Sequence edits at the interface of a nanobody and a SET domain protein

The starting design was a nanobody modelled with all three CDR loops against a SET domain-containing protein from Nostocales. All structures and binding effects described here came from computation rather than measurement.

Target sequence: MLVFRDTETKGRGIFAQQDFAKGDLIERAAVIVIPKQQVKLITKTVLLNYYFGWHGESGAIGLGFASLFNHSYHPNAVYIKNFAKNVIDIVAHQYIREGQEITINYNGQVDDISPVWFDVEE

Starting nanobody: QWQLVESGGGLVQAGGSLRLSCTASGFDFDLYSMGWYRQTAGNEREWVAFIWSDGSTKYADSVKGRFTISRDNAKNTVYLQMNSLKPEDTAVYYCAASWTGKGSKSWGQGTPVTVSS

Predicted structure:
Amino acid sequence: MLVFRDTETKGRGIFAQQDFAKGDLIERAAVIVIPKQQVKLITKTVLLNYYFGWHGESGAIGLGFASLFNHSYHPNAVYIKNFAKNVIDIVAHQYIREGQEITINYNGQVDDISPVWFDVEE
Amino acid sequence: QWQLVESGGGLVQAGGSLRLSCTASGFDFDLYSMGWYRQTAGNEREWVAFIWSDGSTKYADSVKGRFTISRDNAKNTVYLQMNSLKPEDTAVYYCAASWTGKGSKSWGQGTPVTVSS
Repeated sequence: MLVFRDTETKGRGIFAQQDFAKGDLIERAAVIVIPKQQVKLITKTVLLNYYFGWHGESGAIGLGFASLFNHSYHPNAVYIKNFAKNVIDIVAHQYIREGQEITINYNGQVDDISPVWFDVEE
Repeated sequence: QWQLVESGGGLVQAGGSLRLSCTASGFDFDLYSMGWYRQTAGNEREWVAFIWSDGSTKYADSVKGRFTISRDNAKNTVYLQMNSLKPEDTAVYYCAASWTGKGSKSWGQGTPVTVSS
């Protein structure tokens, strides 16, 4: 179970309302697929900050909490795209205690240190 | 069919310069941020420089002031101008395309750079 609430420093974030063990499925979220031809339109809107790359240079908006997790270079979770089912799975990368913020690496790999499109505050 | 092809690597003496190029084909270059990475034998690939689709840039501390990343969207090409080269800059240099939103990277095959003392 998850909750979306304000943080003291990062705006809003997603927090665990239960413990998760490494490998646990935290959320399976359906996506709205955005055709390639429309991707440039959404990148001119606030949705730039929330969308995922998808199959064939299309995009996707995750429903539920999937588009709302904050970025970390030391994440406790990972997102996994499933193009066949059009879902994103959020999976615990390590133990997560109830009350902890759940974070992902926006680059798709937990150890990817490349920059994201915004300045990251640690 | 995505392709990123690096070129411009080679052997250069310390204090010298090289200009690397990376040409993209098979995707809409404007949708991607571009970066340069490098790797020495037995080590993980390290980030060097990054250029967003709007042209803004960021550099690793180890190269700041010596390297300049740029892009030419009309030619689907990203460049890395490397000045004041040092032996520790010796590596295989990789070009990468990063999705502007959340997404994984696509990589080129790499171009080796050797800086002799």

Numbering runs sequentially along each chain, not by an antibody scheme, and all edits were in the binder. In CDR1, L31 rested on target K40 and Y32 hydrogen-bonded to target E57. In CDR2, W52 lay against target W117. In CDR3, W99 covered target V39, G53, E57 and S58, while K102 lay along target F52 and Y106 and bonded to the backbone of target Y50. Binder K102 and G103 paired their backbones with target G53 and Y106, respectively.

The first variant combined D28T and W52F, and predicted affinity rose sharply. Binder D28 had only grazed target E57, whereas T28 hydrogen-bonded to it, plausibly also relieving repulsion between acids. Binder F52 extended the packing from target W117 to P115 and V116, and binder K58 gained bonds to the nearby target backbone. Neither edit was isolated, and both entered the current lead.

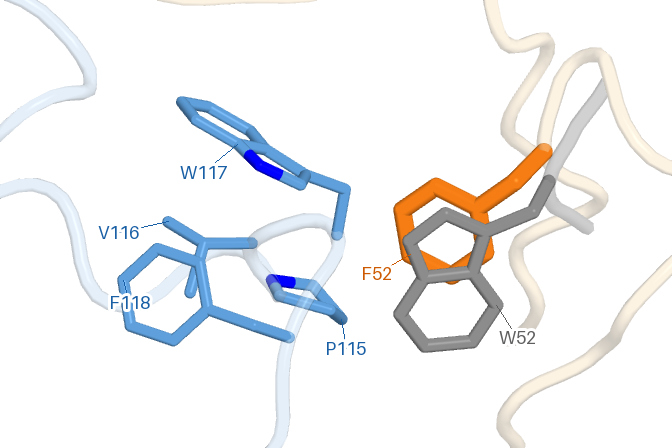
W52F near target P115, V116, W117 and F118, with the old side chain gray, the new orange and target residues blue. Each close-up shows one of several predicted models, with close polar atoms joined by dashes; only those that persist from model to model count as bonds in the text.

With F50L, T100Y and G101A, the next variant was far inferior by the score. Binder F50 had rested on target P115, with binder T100 and G101 beside target Y51. Extra bulk may have crowded CDR3, but no reliable pose emerged to check this.

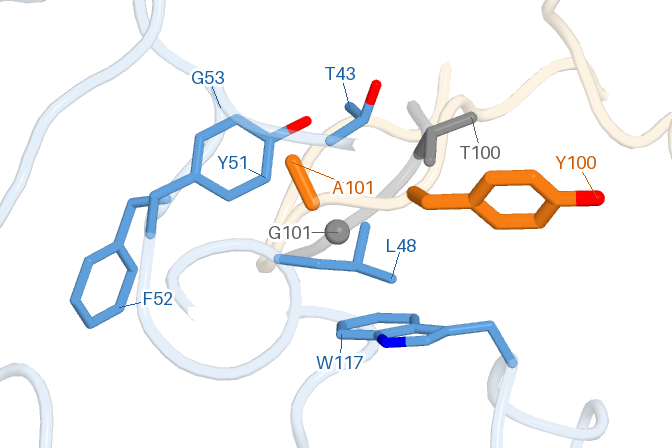
G101A and T100Y near target L48, Y51 and W117.

T28I with W99Y gave a poorer predicted binder. I28 touched target K36 but gave up threonine's hydrogen bonds to target E57. Binder Y99 bonded to the E57 backbone while losing tryptophan's contacts with target V39, Y51 and S58. Either loss could have contributed.

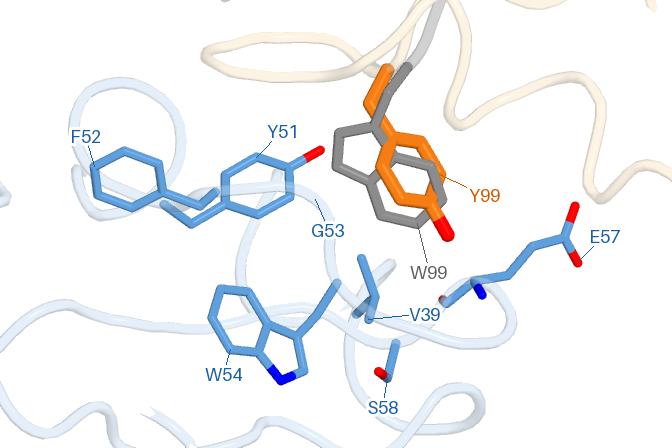
W99Y near target V39, Y51, E57 and S58.

Predicted affinity fell steeply with L31M and K102V. The binder could not be placed with confidence. A short, branched valine cannot reproduce lysine's side-chain bonds to the backbone of target N49 and Y50, a likely cost, although replacing the leucine against target K40 may also have mattered.

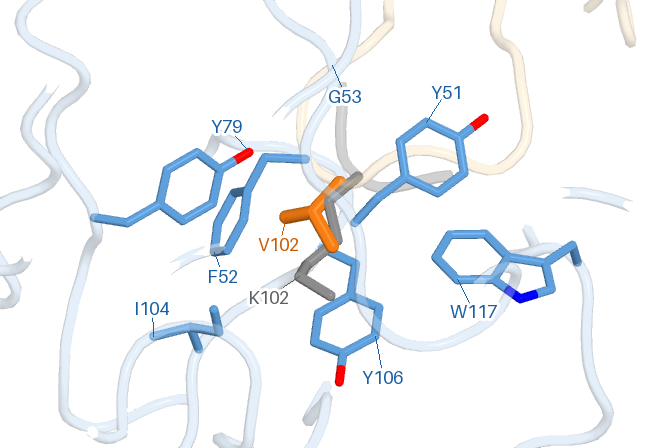
K102V near target F52, Y79 and Y106.

The variant carrying G103S and S104D was superior by the score and became the current lead. Binder S103 kept glycine's backbone bond to target Y79 and restored the backbone pairing with target Y106 seen at the start, perhaps because serine is less flexible. Binder D104 only brushed target Y79, N107 and Q109, where serine had made no steady contact.

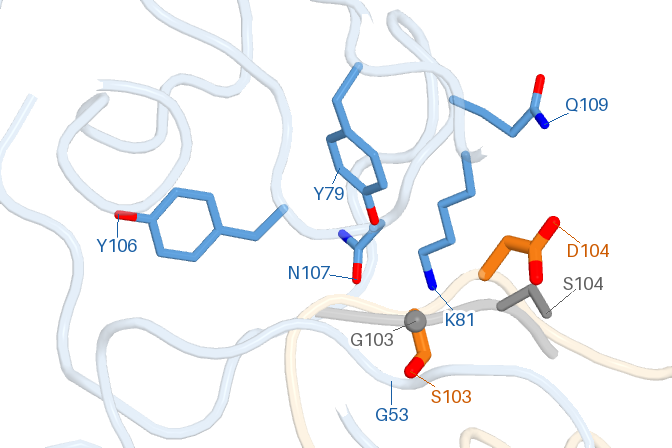
G103S and S104D near target Y79, K81, Y106 and N107.

Y32R, F52M and S103Y together produced a much poorer predicted binder, with no dependable pose. The edits removed aromatic rings from target E57 and from target P115 to W117, and put a bulky ring where CDR3 paired with target Y106. Their effects could not be separated.

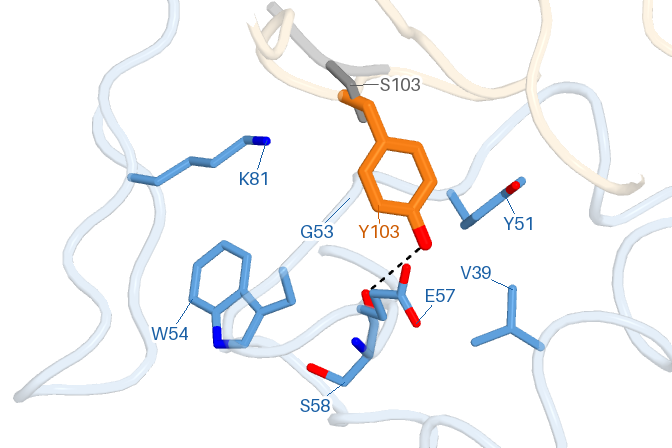
S103Y near target Y51, G53, E57 and K81.

After F52D and D104L, predicted affinity fell far below that of the current lead, and placement was uncertain. Binder D104 had made only glancing contacts, so the likelier cause was exchanging phenylalanine for a charge against nonpolar target P115, V116 and W117.

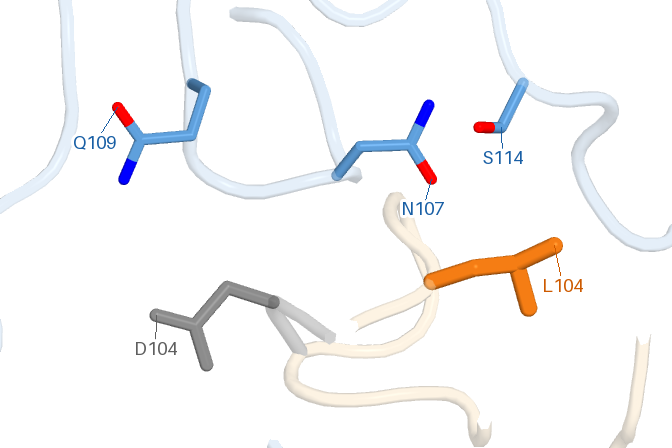
D104L, laid onto the earlier design's pose, near target N107, Q109 and S114.

G101Y with K102Y was markedly inferior by the score. Binder Y101 reached target W117, and binder Y102 still lay against target F52, Y79 and Y106. However, the old residues' bonds to target Y50, Y51 and G53 disappeared, suggesting that aromatic packing could not replace them.

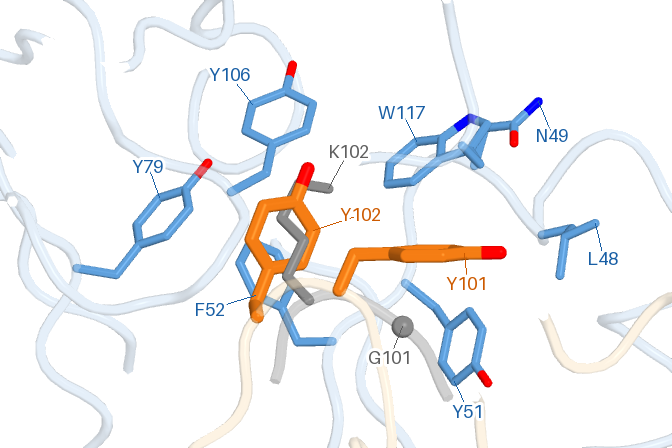
K102Y and G101Y near target F52, Y79, Y106 and W117.

A variant with T28D, K102M and S103D was a far poorer predicted binder. M102 preserved the pairing with target Y51 and G53 but, lacking an amine, lost the bond to target Y50. Binder D28 lost the bond to target E57, and binder D103 traded pairing with target Y106 for a salt bridge to target K81. The losses apparently outweighed that gain.

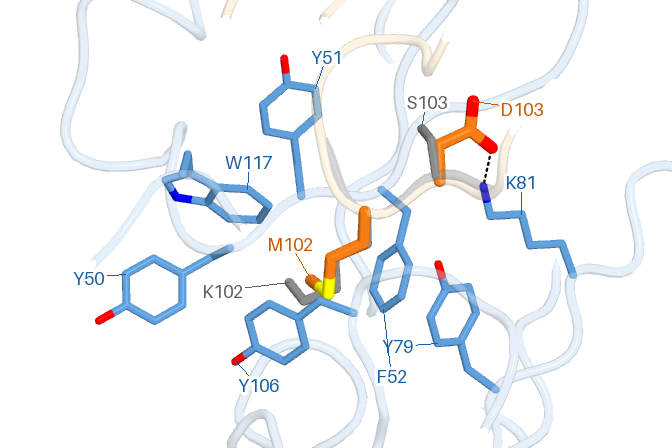
K102M and S103D near target Y50, F52, K81 and Y106.

Combining K102D and D104E caused a large fall in predicted affinity. Binder D102 kept none of lysine's bonds or packing, E104 found no steady partner, and S103 lost its bonds to target Y79 and Y106. A short acid probably suits aromatic rings and backbone carbonyls much less than a long cation does.

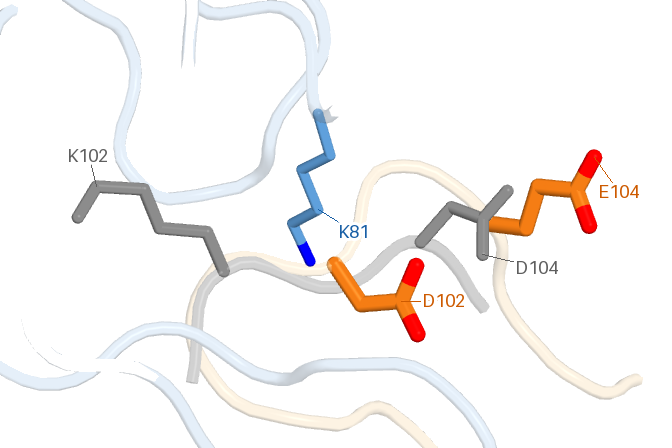
K102D and D104E near target K81, with the old binder laid onto the new pose.

K58H and D104S left the design inferior by the score. Binder H58 still touched target P115 but lacked lysine's bonds to the backbone of target V116 and F118 and its salt bridge to D119, consistent with shorter reach and little charge. Binder W47 also parted from target I113, while binder position 104 remained peripheral.

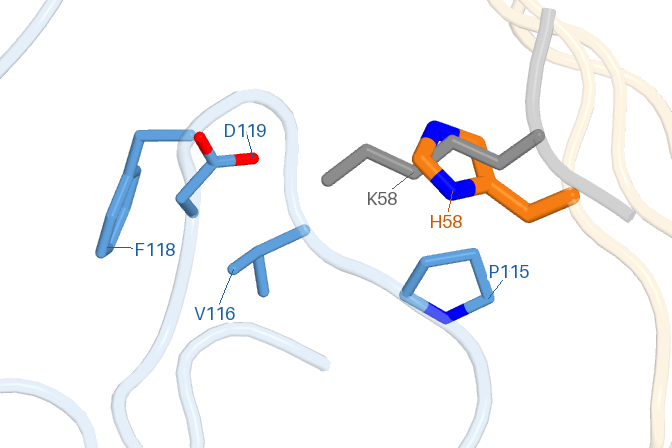
K58H near target P115, V116, F118 and D119.

With W99R and K102P, predicted affinity fell heavily. Binder R99 retained tryptophan's contacts, which pointed toward the proline as the cause. With neither a backbone NH nor a side-chain amine, binder P102 stayed against the aromatic residues but lost the bonds to target Y50, Y51 and G53.

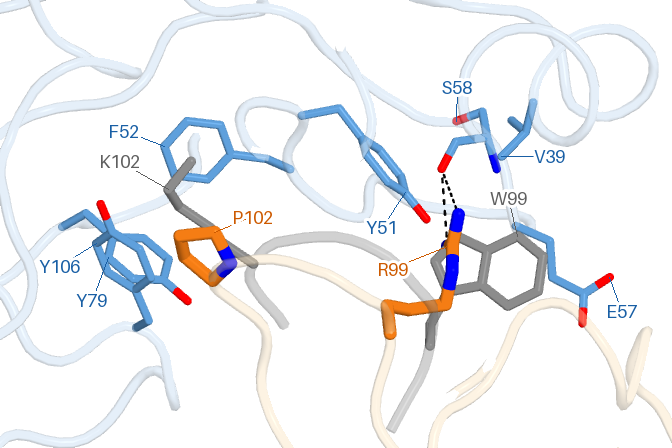
K102P and W99R near target Y51, F52, E57 and Y106.

The combination of D54T, W99E and K102P was also far inferior by the score and gave no trustworthy pose. Binder D54 had lacked a steady contact. Proline presumably disrupted backbone pairing again, and the new glutamate may have been repelled by target E57.

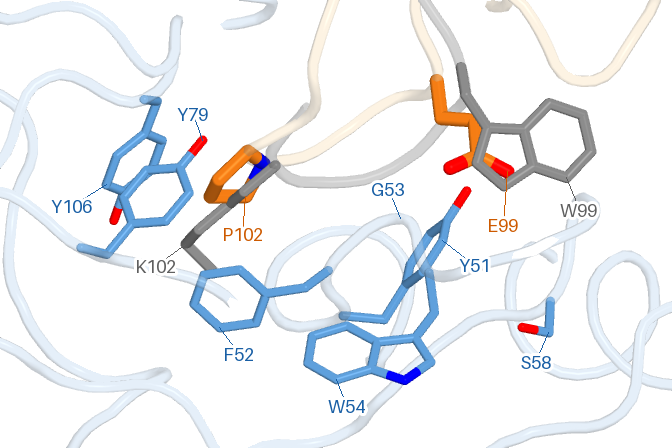
K102P and W99E near target Y51, G53, S58 and Y106.

K102F with K105L yielded a much poorer predicted binder. F102 packed more widely than lysine and kept the backbone pairing, but lost the bond to target Y50. Binder L105 gave up a hydrogen bond to target N107 and a salt bridge to target D112. Added nonpolar contact seemingly failed to compensate.

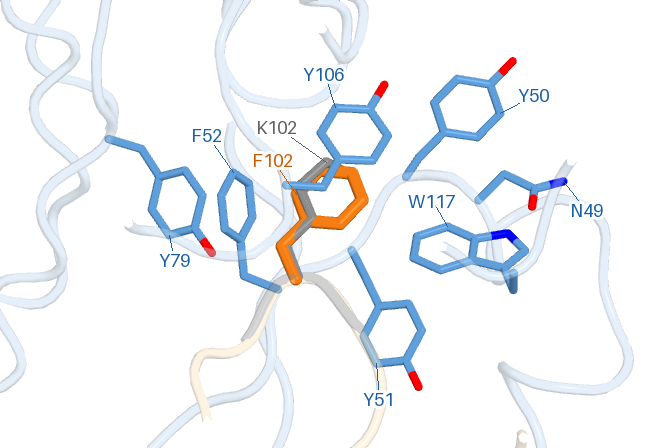
K102F near target Y50, F52, Y79, Y106 and W117.

With S98K and W99Q, predicted affinity was essentially unchanged, and neither edit was kept. Binder position 98 went from no steady contact to grazing target N107. Binder Q99 exchanged packing on target G53 and E57 for a hydrogen bond to target Y51, suggesting that the large ring was dispensable.

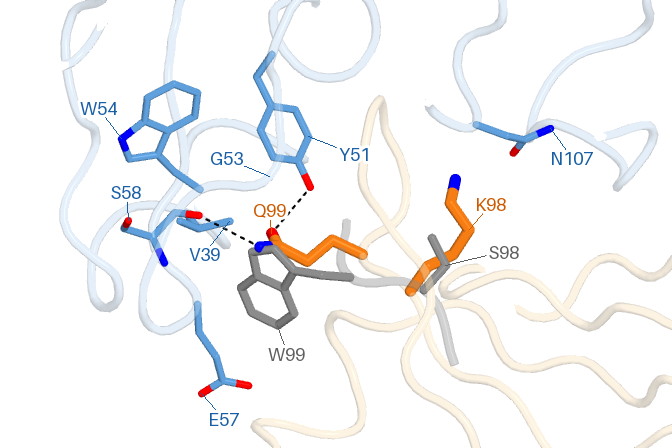
W99Q and S98K near target Y51, E57, S58 and N107.

The variant pairing K102Y with S103M was far inferior to the current lead by the score. Binder Y102 lay against target Y51, F52, Y79 and Y106 but lost lysine's hydrogen bonds to target Y50, Y51, G53 and K81. Its backbone took over the bonds that binder S103 had made to target Y79 and Y106, while binder M103 rested on target G53, suggesting that the bulkier side chains had shifted the loop.

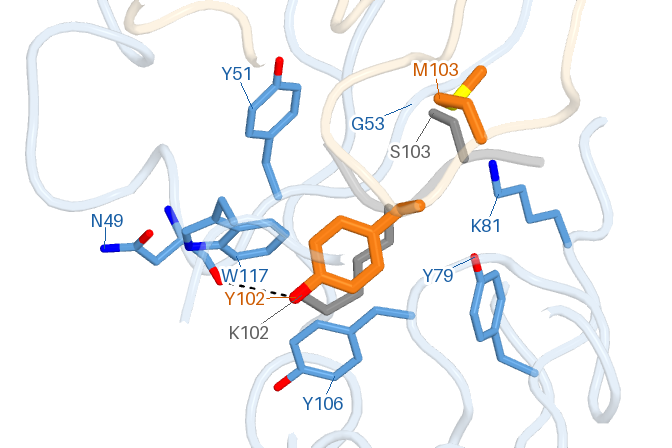
K102Y and S103M near target Y51, G53, Y79 and Y106.

F27H, F50V and W99Q made a better predicted binder, which became the current lead. H27 formed a backbone bond to target E57, which phenylalanine had only skimmed. Binder V50 stayed on target P115 but left S114, and binder Q99 again bonded to target Y51 and S58. Binder W2, T28 and L31 gained packing, although Y32 lost its bond to target E57. Because W99Q had appeared in a neutral variant, the gain may have depended on its new companions.

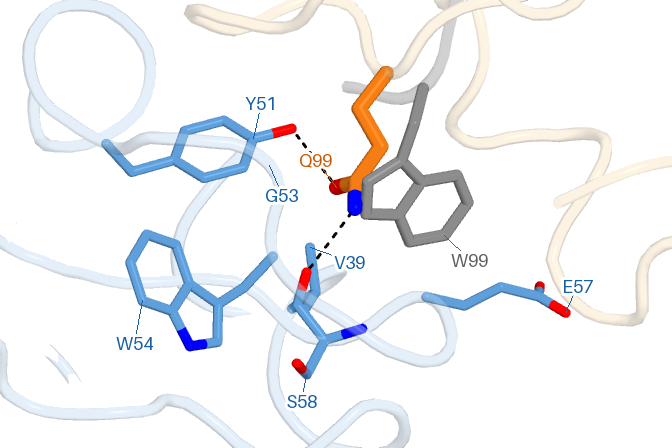
W99Q near target V39, Y51, E57 and S58.

This variant was the best overall and far superior to the start by the score, with a confidently predicted interface. It carried F27H, D28T, F50V, W52F, W99Q, G103S and S104D.

Final nanobody: QWQLVESGGGLVQAGGSLRLSCTASGHTFDLYSMGWYRQTAGNEREWVAVIFSDGSTKYADSVKGRFTISRDNAKNTVYLQMNSLKPEDTAVYYCAASQTGKSDKSWGQGTPVTVSS

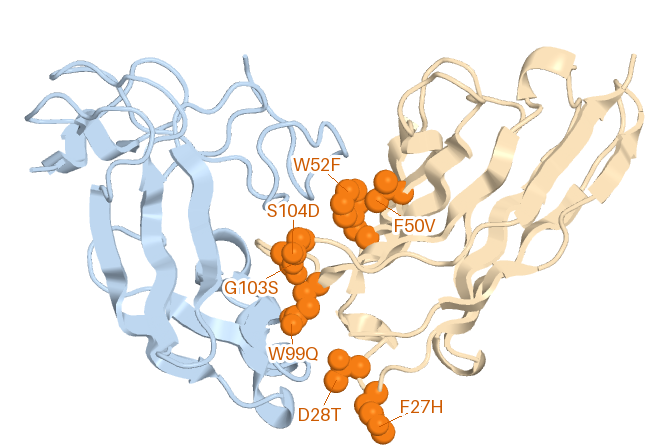
The final complex, with the target pale blue, the binder pale orange and side chains that differ from the start as orange spheres.

The predictions favored a binder anchored by K102, whose aliphatic stem lay against target F52, Y79 and Y106 while its amine and backbone bonded to the target main chain. Every variant replacing it fared far worse, though always with other edits. Around it, the favored CDR3 had a hydrogen-bonding Q99, small residues at 100, 101 and 103, and complementary charges, with D104 facing target K81 and K105 facing target D112.

Elsewhere, the predictions favored nonpolar binder W47, V50 and F52 against target I113 to W117, a long, positive K58 reaching target D119, and neutral polar residues at binder 27 and 28 beside target E57. They disfavored combinations that put acids at binder 28, 52 or 102, added bulk at 100, 101 or 103, or removed the interface lysines.